User: What chemical problem does this site on the Bacteroidota DUF5110 domain-containing protein pose for a minibinder?

Target: MNEISLYAFPDKKESSFDFYEDDGTSLEYRKGSYSVSHITLKAIDDESILEIGGANGEFKGKIANRQWNIIMHVENKPVSVRCNEKLIPDEKYFWDESRKELTISGIIAPAIVKVKR

Starting binder: MTPLERAVAAIRERAREHPELVTPAGDVIVPADLVEELIEALRSRPDRDESSRLVARRKGPVADGERRISLRSLAEQ

The predicted pose of the binder on its target:
Amino acid sequence: MNEISLYAFPDKKESSFDFYEDDGTSLEYRKGSYSVSHITLKAIDDESILEIGGANGEFKGKIANRQWNIIMHVENKPVSVRCNEKLIPDEKYFWDESRKELTISGIIAPAIVKVKR
Amino acid sequence: MTPLERAVAAIRERAREHPELVTPAGDVIVPADLVEELIEALRSRPDRDESSRLVARRKGPVADGERRISLRSLAEQ
Repeated sequence: MNEISLYAFPDKKESSFDFYEDDGTSLEYRKGSYSVSHITLKAIDDESILEIGGANGEFKGKIANRQWNIIMHVENKPVSVRCNEKLIPDEKYFWDESRKELTISGIIAPAIVKVKR
Repeated sequence: MTPLERAVAAIRERAREHPELVTPAGDVIVPADLVEELIEALRSRPDRDESSRLVARRKGPVADGERRISLRSLAEQ
């Protein structure tokens, strides 16, 4: 299973990073054979907003529909969760009160995930 | 030094000592237990700043000793 877990700790100041991937075995990345997905996270107003960009670039073995598993640390059970403007039903995400963690599985980039508090 | 500061310092030292483990995007290949330490430190950190933090971890069917982590998401303000 080729799933990526993304641990998100939202706060007022936005952060971003480029998620890099290559074939993991050759030196073809030195010739541009890799992908980069740009990811940003911020909390603004009553929402935490996570953006996962599409994987830009090609390499041997790249997964076309990679699934992202989002583990977001938030203070309270979310009021709602949206992905690309669509409401994610409550049974499709998991809230762990003891760890203060929200888990959203099966997200396909590009995705804008909004968690309303 | 806080647990988060220790974890970040360990990652930066690894990048300095082993430049071959730094990807073109600036990620550092680190042992899996260092990634777990970082995630736990982020879960338990005091609220001392207002920066969002992101850590990406690849799940695999076979445990290996190394994962990739981006220092940019840890250091950006």

Expert: The site presents a strand edge with backbone groups to satisfy, surrounded by aromatic, aliphatic and charged side chains. The binder's second strand, residues 53 to 58, pairs with target S5, Y7 and F9. All structures and binding effects here are computed rather than measured.

User: What does L42→W + S51→E + S52→V + A56→F do to the binder?

Expert: The predicted effect is negative, and the mutant cannot be placed reliably. Originally, binder L42 touches target F9, binder A56 meets target F17 and F19, and binder S52 hydrogen-bonds to the backbone of target D11, K13 and L41. Losing that hydroxyl or adding bulk could be responsible.

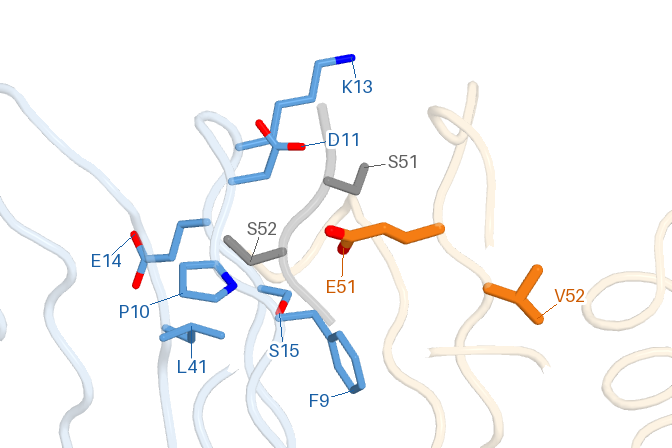
S52→V and S51→E are laid onto the earlier pose, old side chains gray and new orange, with target residues including D11, K13 and L41 in blue. Only one of the repeated predictions is pictured each time, with dashes for its possible hydrogen bonds; the description keeps to bonds found in a majority of the models.

User: And D47→E + R53→H + A56→K + R58→E?

Expert: Predicted binding is about unchanged, so the start remains the current lead. Histidine keeps the backbone bond and packing with target F9, and lysine reaches target I4. Position 58 loses its salt bridge to target E21, perhaps offset by new ones from binder R48 to target D11 and E75.

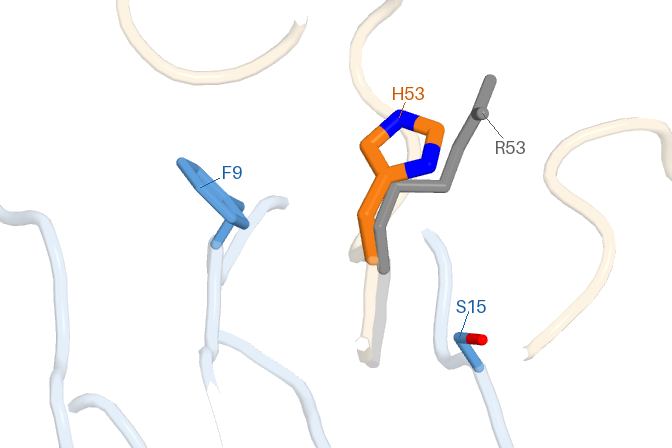
R53→H is shown beside target F9 and S15.

User: What about I39→H + L54→D + A56→L + R57→L?

Expert: This is a poorer predicted binder, with no dependable pose. In the current lead, binder I39 and R57 rest on target Y7, while binder L54 sits among target L6, A8, F17 and L41. Burying a carboxylate in that hydrophobic pocket is probably costly, though the swap is not isolated.

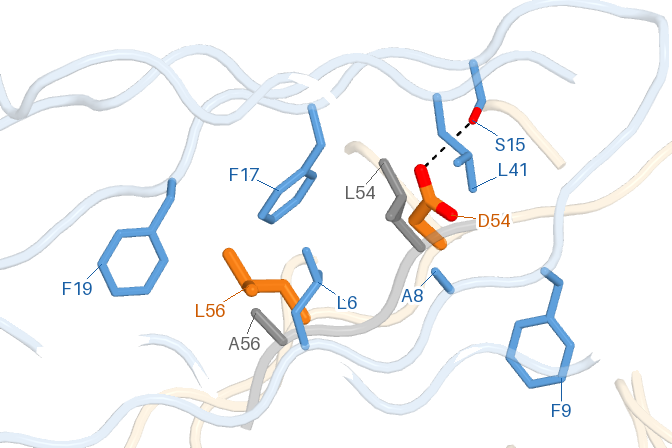
L54→D and A56→L appear with target L6, A8, F17, F19 and L41.

User: How does L54→G + A56→S fare?

Expert: It is expected to hurt, and its placement is uncertain. Glycine removes the pocket-filling side chain and may loosen the strand, while serine would put a polar group by target F17 and F19. Either may contribute.

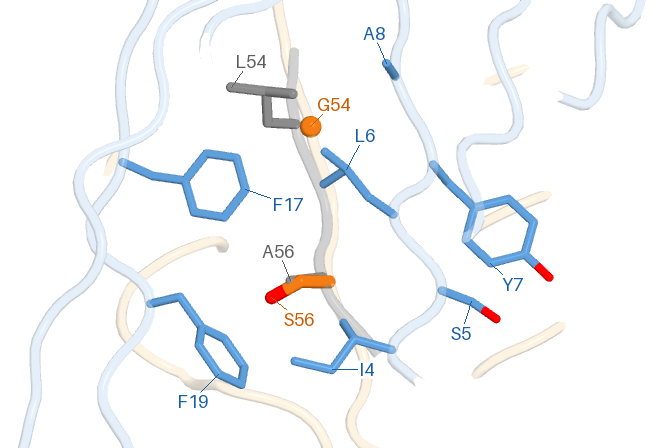
L54→G and A56→S are drawn near target L6, A8, F17 and F19.

User: And R57→G + S70→A?

Expert: The predicted effect is positive, making this the current lead. Glycine keeps the backbone bond to target S5 but gives up packing on target Y7, and position 70, in the third strand, leaves target F17. Binder E36 gains a salt bridge to target R99 and binder I39 reaches target F9, while loop contacts with target Y20 fade. The binder may simply settle more favorably.

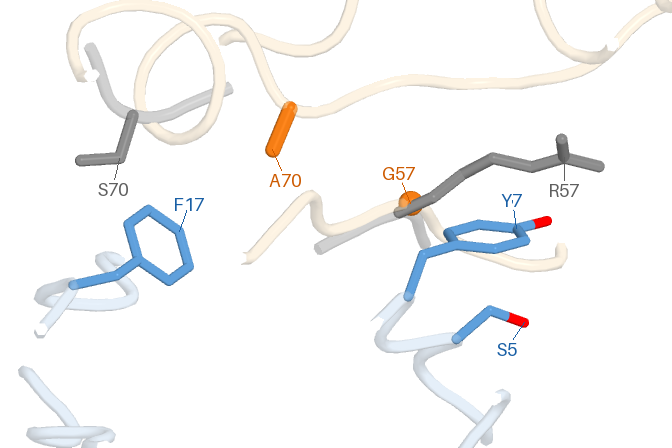
R57→G and S70→A are shown with target S5, Y7 and F17.

User: What happens with D27→Q + R53→Y?

Expert: The predicted effect is neutral, so neither is kept. Glutamine, in the first strand, gains hydrogen bonds to the backbone of target D18 and Y20, and tyrosine holds target F9 as arginine does. However, the pose shifts and the bridge to target R99 disappears, possibly cancelling the gains.

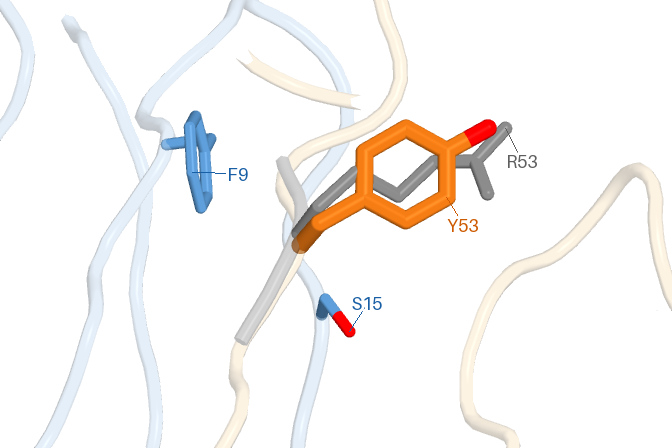
R53→Y appears beside target F9 and S15.

User: How about E36→R + I39→V + S52→D + R58→D?

Expert: This is a far poorer predicted binder, lacking a trustworthy pose. The charge reversals at 36 and 58 could turn salt bridges with target R99 and E21 into repulsion. Aspartate at 52 also cannot donate hydrogen bonds as serine's hydroxyl does.

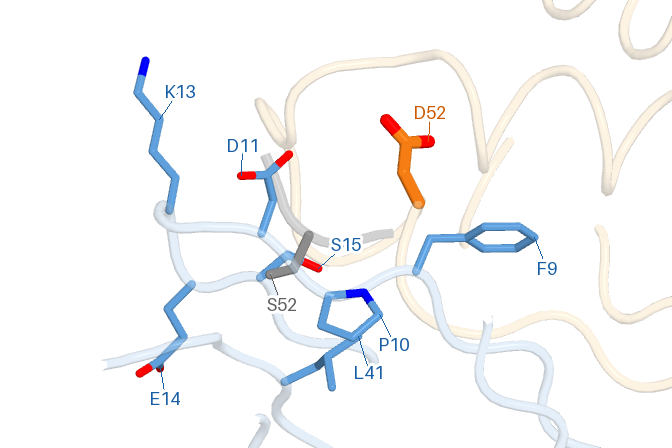
S52→D is laid onto the earlier pose among target P10, D11, K13 and L41.

User: And S51→Y + E76→L?

Expert: The predicted effect is strongly negative, with no reliable placement. Binder S51 only grazes target F9, D11 and K13, and binder E76 hardly reaches target S16, so the contacts explain little. Tyrosine might crowd the loop.

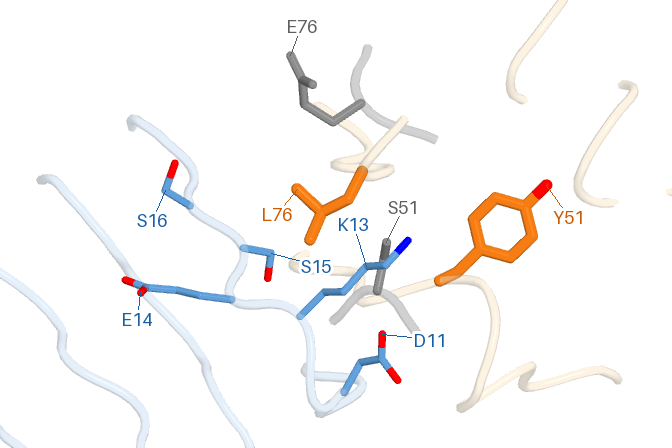
S51→Y and E76→L are drawn with target D11, K13 and S16.

User: What does L42→E + E50→A do?

Expert: It is expected to hurt badly, leaving the pose unresolved. Alanine cannot keep the binder loop's salt bridge to target K12, though backbone bonds remain possible. The likelier cost is putting a charge at helix position 42, where leucine covers target F9.

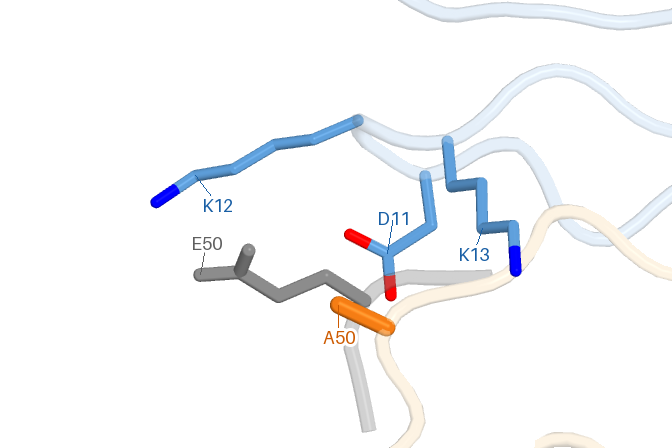
E50→A is shown near target D11, K12 and K13.

User: What about L54→F + E76→R?

Expert: The predicted effect is strongly negative, and no convincing pose emerges. Binder L54 fits among target L6, A8, I39 and L41, where a rigid aromatic ring may be too large. Binder E76 has little contact to lose, although its swap could also contribute.

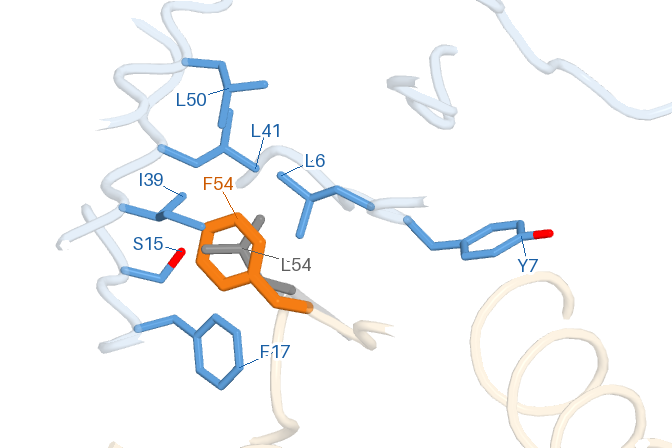
L54→F is shown among target L6, F17, I39 and L41.

User: And R58→M + P61→D?

Expert: This mutant is a poorer predicted binder. Methionine trades contacts with target F19 and E21 for target I4, and aspartate loses proline's contact with target M1. Removing proline may also loosen the binder's loop, but the effects cannot be separated.

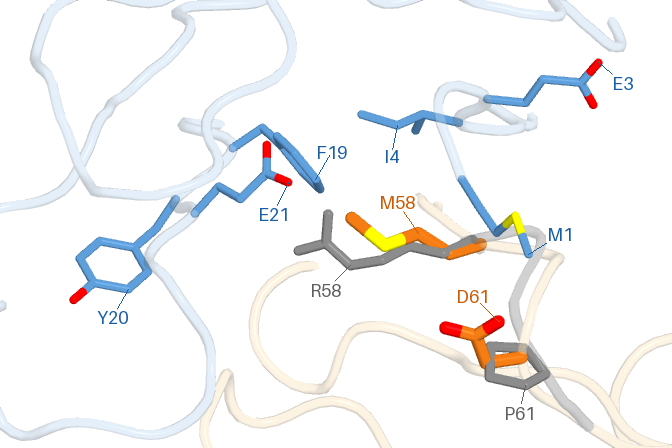
R58→M and P61→D appear with target M1, I4, F19 and E21.

User: How does E50→G + G57→E fare?

Expert: It is expected to help greatly and becomes the current lead. Glycine gives up the salt bridge to target K12 but keeps the backbone bonds to target K12 and K13, and neighboring binder D49 adds a bond to K13, perhaps through greater loop flexibility. Glutamate still pairs with target S5 and hydrogen-bonds to target Y7, as binder R67 now does. Either swap could drive the gain.

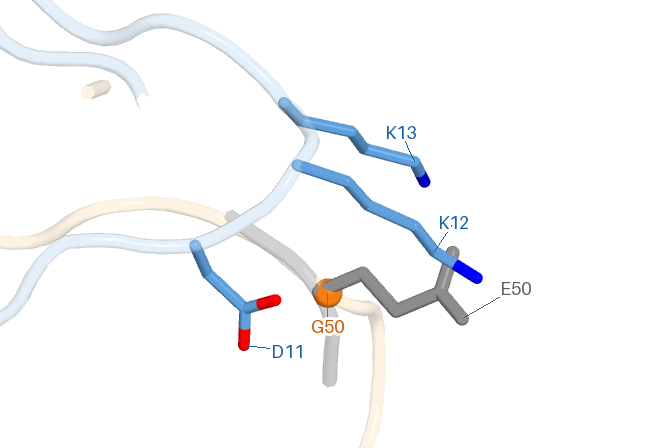
E50→G is drawn beside target D11, K12 and K13.

User: What happens with A25→G + A63→S?

Expert: Predicted binding stays about level, so neither is kept. Both sit in binder loops with little at stake: before and after, position 25 only brushes target Y20 and position 63 makes no lasting contact.

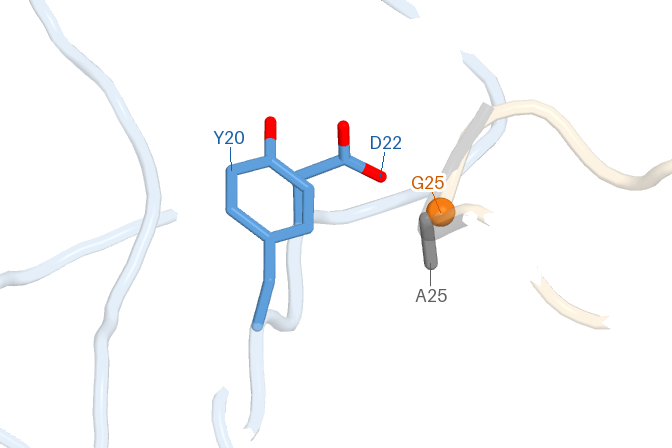
A25→G appears near target Y20 and D22.

User: And R53→S + K59→R?

Expert: The pair is expected to hurt. Serine retains both contacts with target F9, and arginine keeps those with target E3 while reaching target S5. Packing against target Y7 passes from binder V55 to binder E57, but the contacts offer no clear explanation.

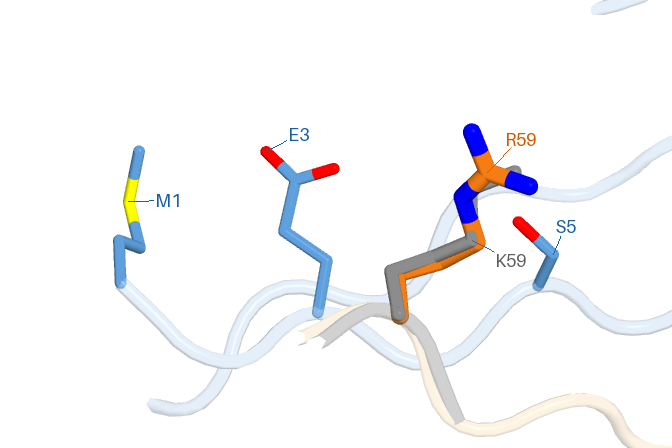
K59→R is shown with target M1, E3 and S5.

User: How about G50→A + S51→L + R53→K + E57→K?

Expert: This is a far poorer predicted binder, and its position is uncertain. Alanine and leucine may strain or crowd the loop that binds target K12 and K13, while lysine at 57 could disrupt the hydrogen bond to target Y7. No single swap can be blamed.

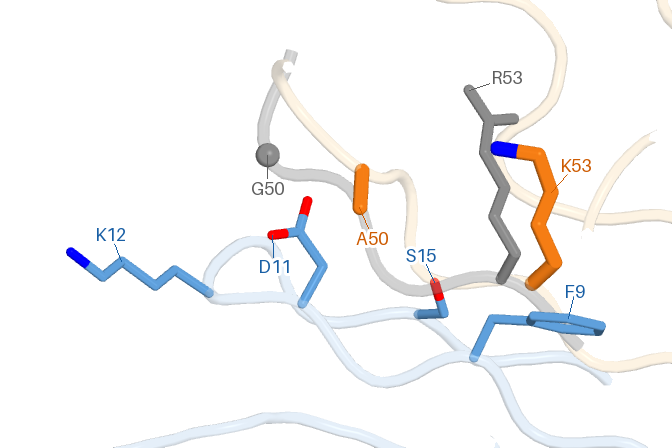
R53→K and G50→A are drawn with target F9, D11, K12 and S15.

User: What does T23→D + R53→Y + R58→V + K59→Q do?

Expert: The predicted effect is positive, and all four swaps enter the current lead. Valine, which favors strands, stays against target I4 and F19; it loses the salt bridge to target E21 but may relieve repulsion from target R66. Tyrosine and glutamine preserve the contacts with target F9 and E3, respectively, and position 23 still has no steady partner. Their individual contributions are unknown.

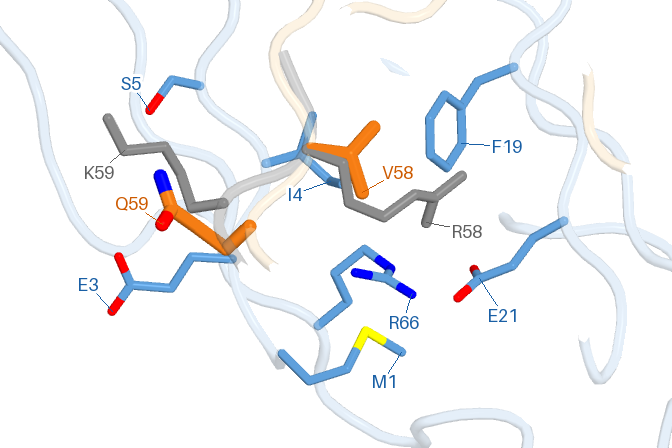
R58→V and K59→Q appear with target E3, I4, F19, E21 and R66.

User: Which design comes out best overall?

Expert: That last mutant, a far better predicted binder than the start. Altogether it carries T23→D + E50→G + R53→Y + R57→E + R58→V + K59→Q + S70→A.

Final binder: MTPLERAVAAIRERAREHPELVDPAGDVIVPADLVEELIEALRSRPDRDGSSYLVAEVQGPVADGERRIALRSLAEQ

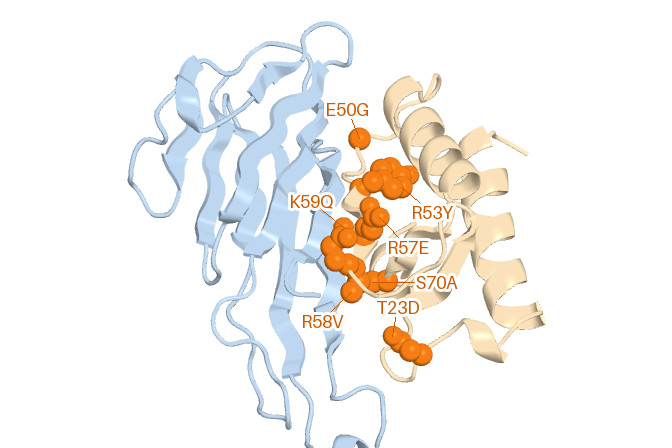
The whole final complex shows the target in pale blue and the binder in pale orange, with side chains that differ from the start as orange spheres.

User: What does this target want from a binder?

Expert: The predictions favor a strand whose backbone at binder positions 53, 55, 57 and 59 pairs with target F9, Y7, S5 and E3. Leucine at 54 fills the hydrophobic pocket, while binder A56 and V58 cover target F17, I4 and F19. Binder I39 and L42 supply nonpolar contacts around target Y7 and F9, and glutamate at 57 adds a hydrogen bond to that tyrosine. Position 53 accepts arginine, histidine or tyrosine. In the preceding loop, the predictions favor small residues, with glycine at 50 and a serine hydroxyl at 52 to bond with the target's backbone.

Because every mutant combines swaps, the cautions are inferences: avoid charging, shrinking or enlarging binder L54, replacing binder S52, adding bulk at 51, or placing a charge at 42.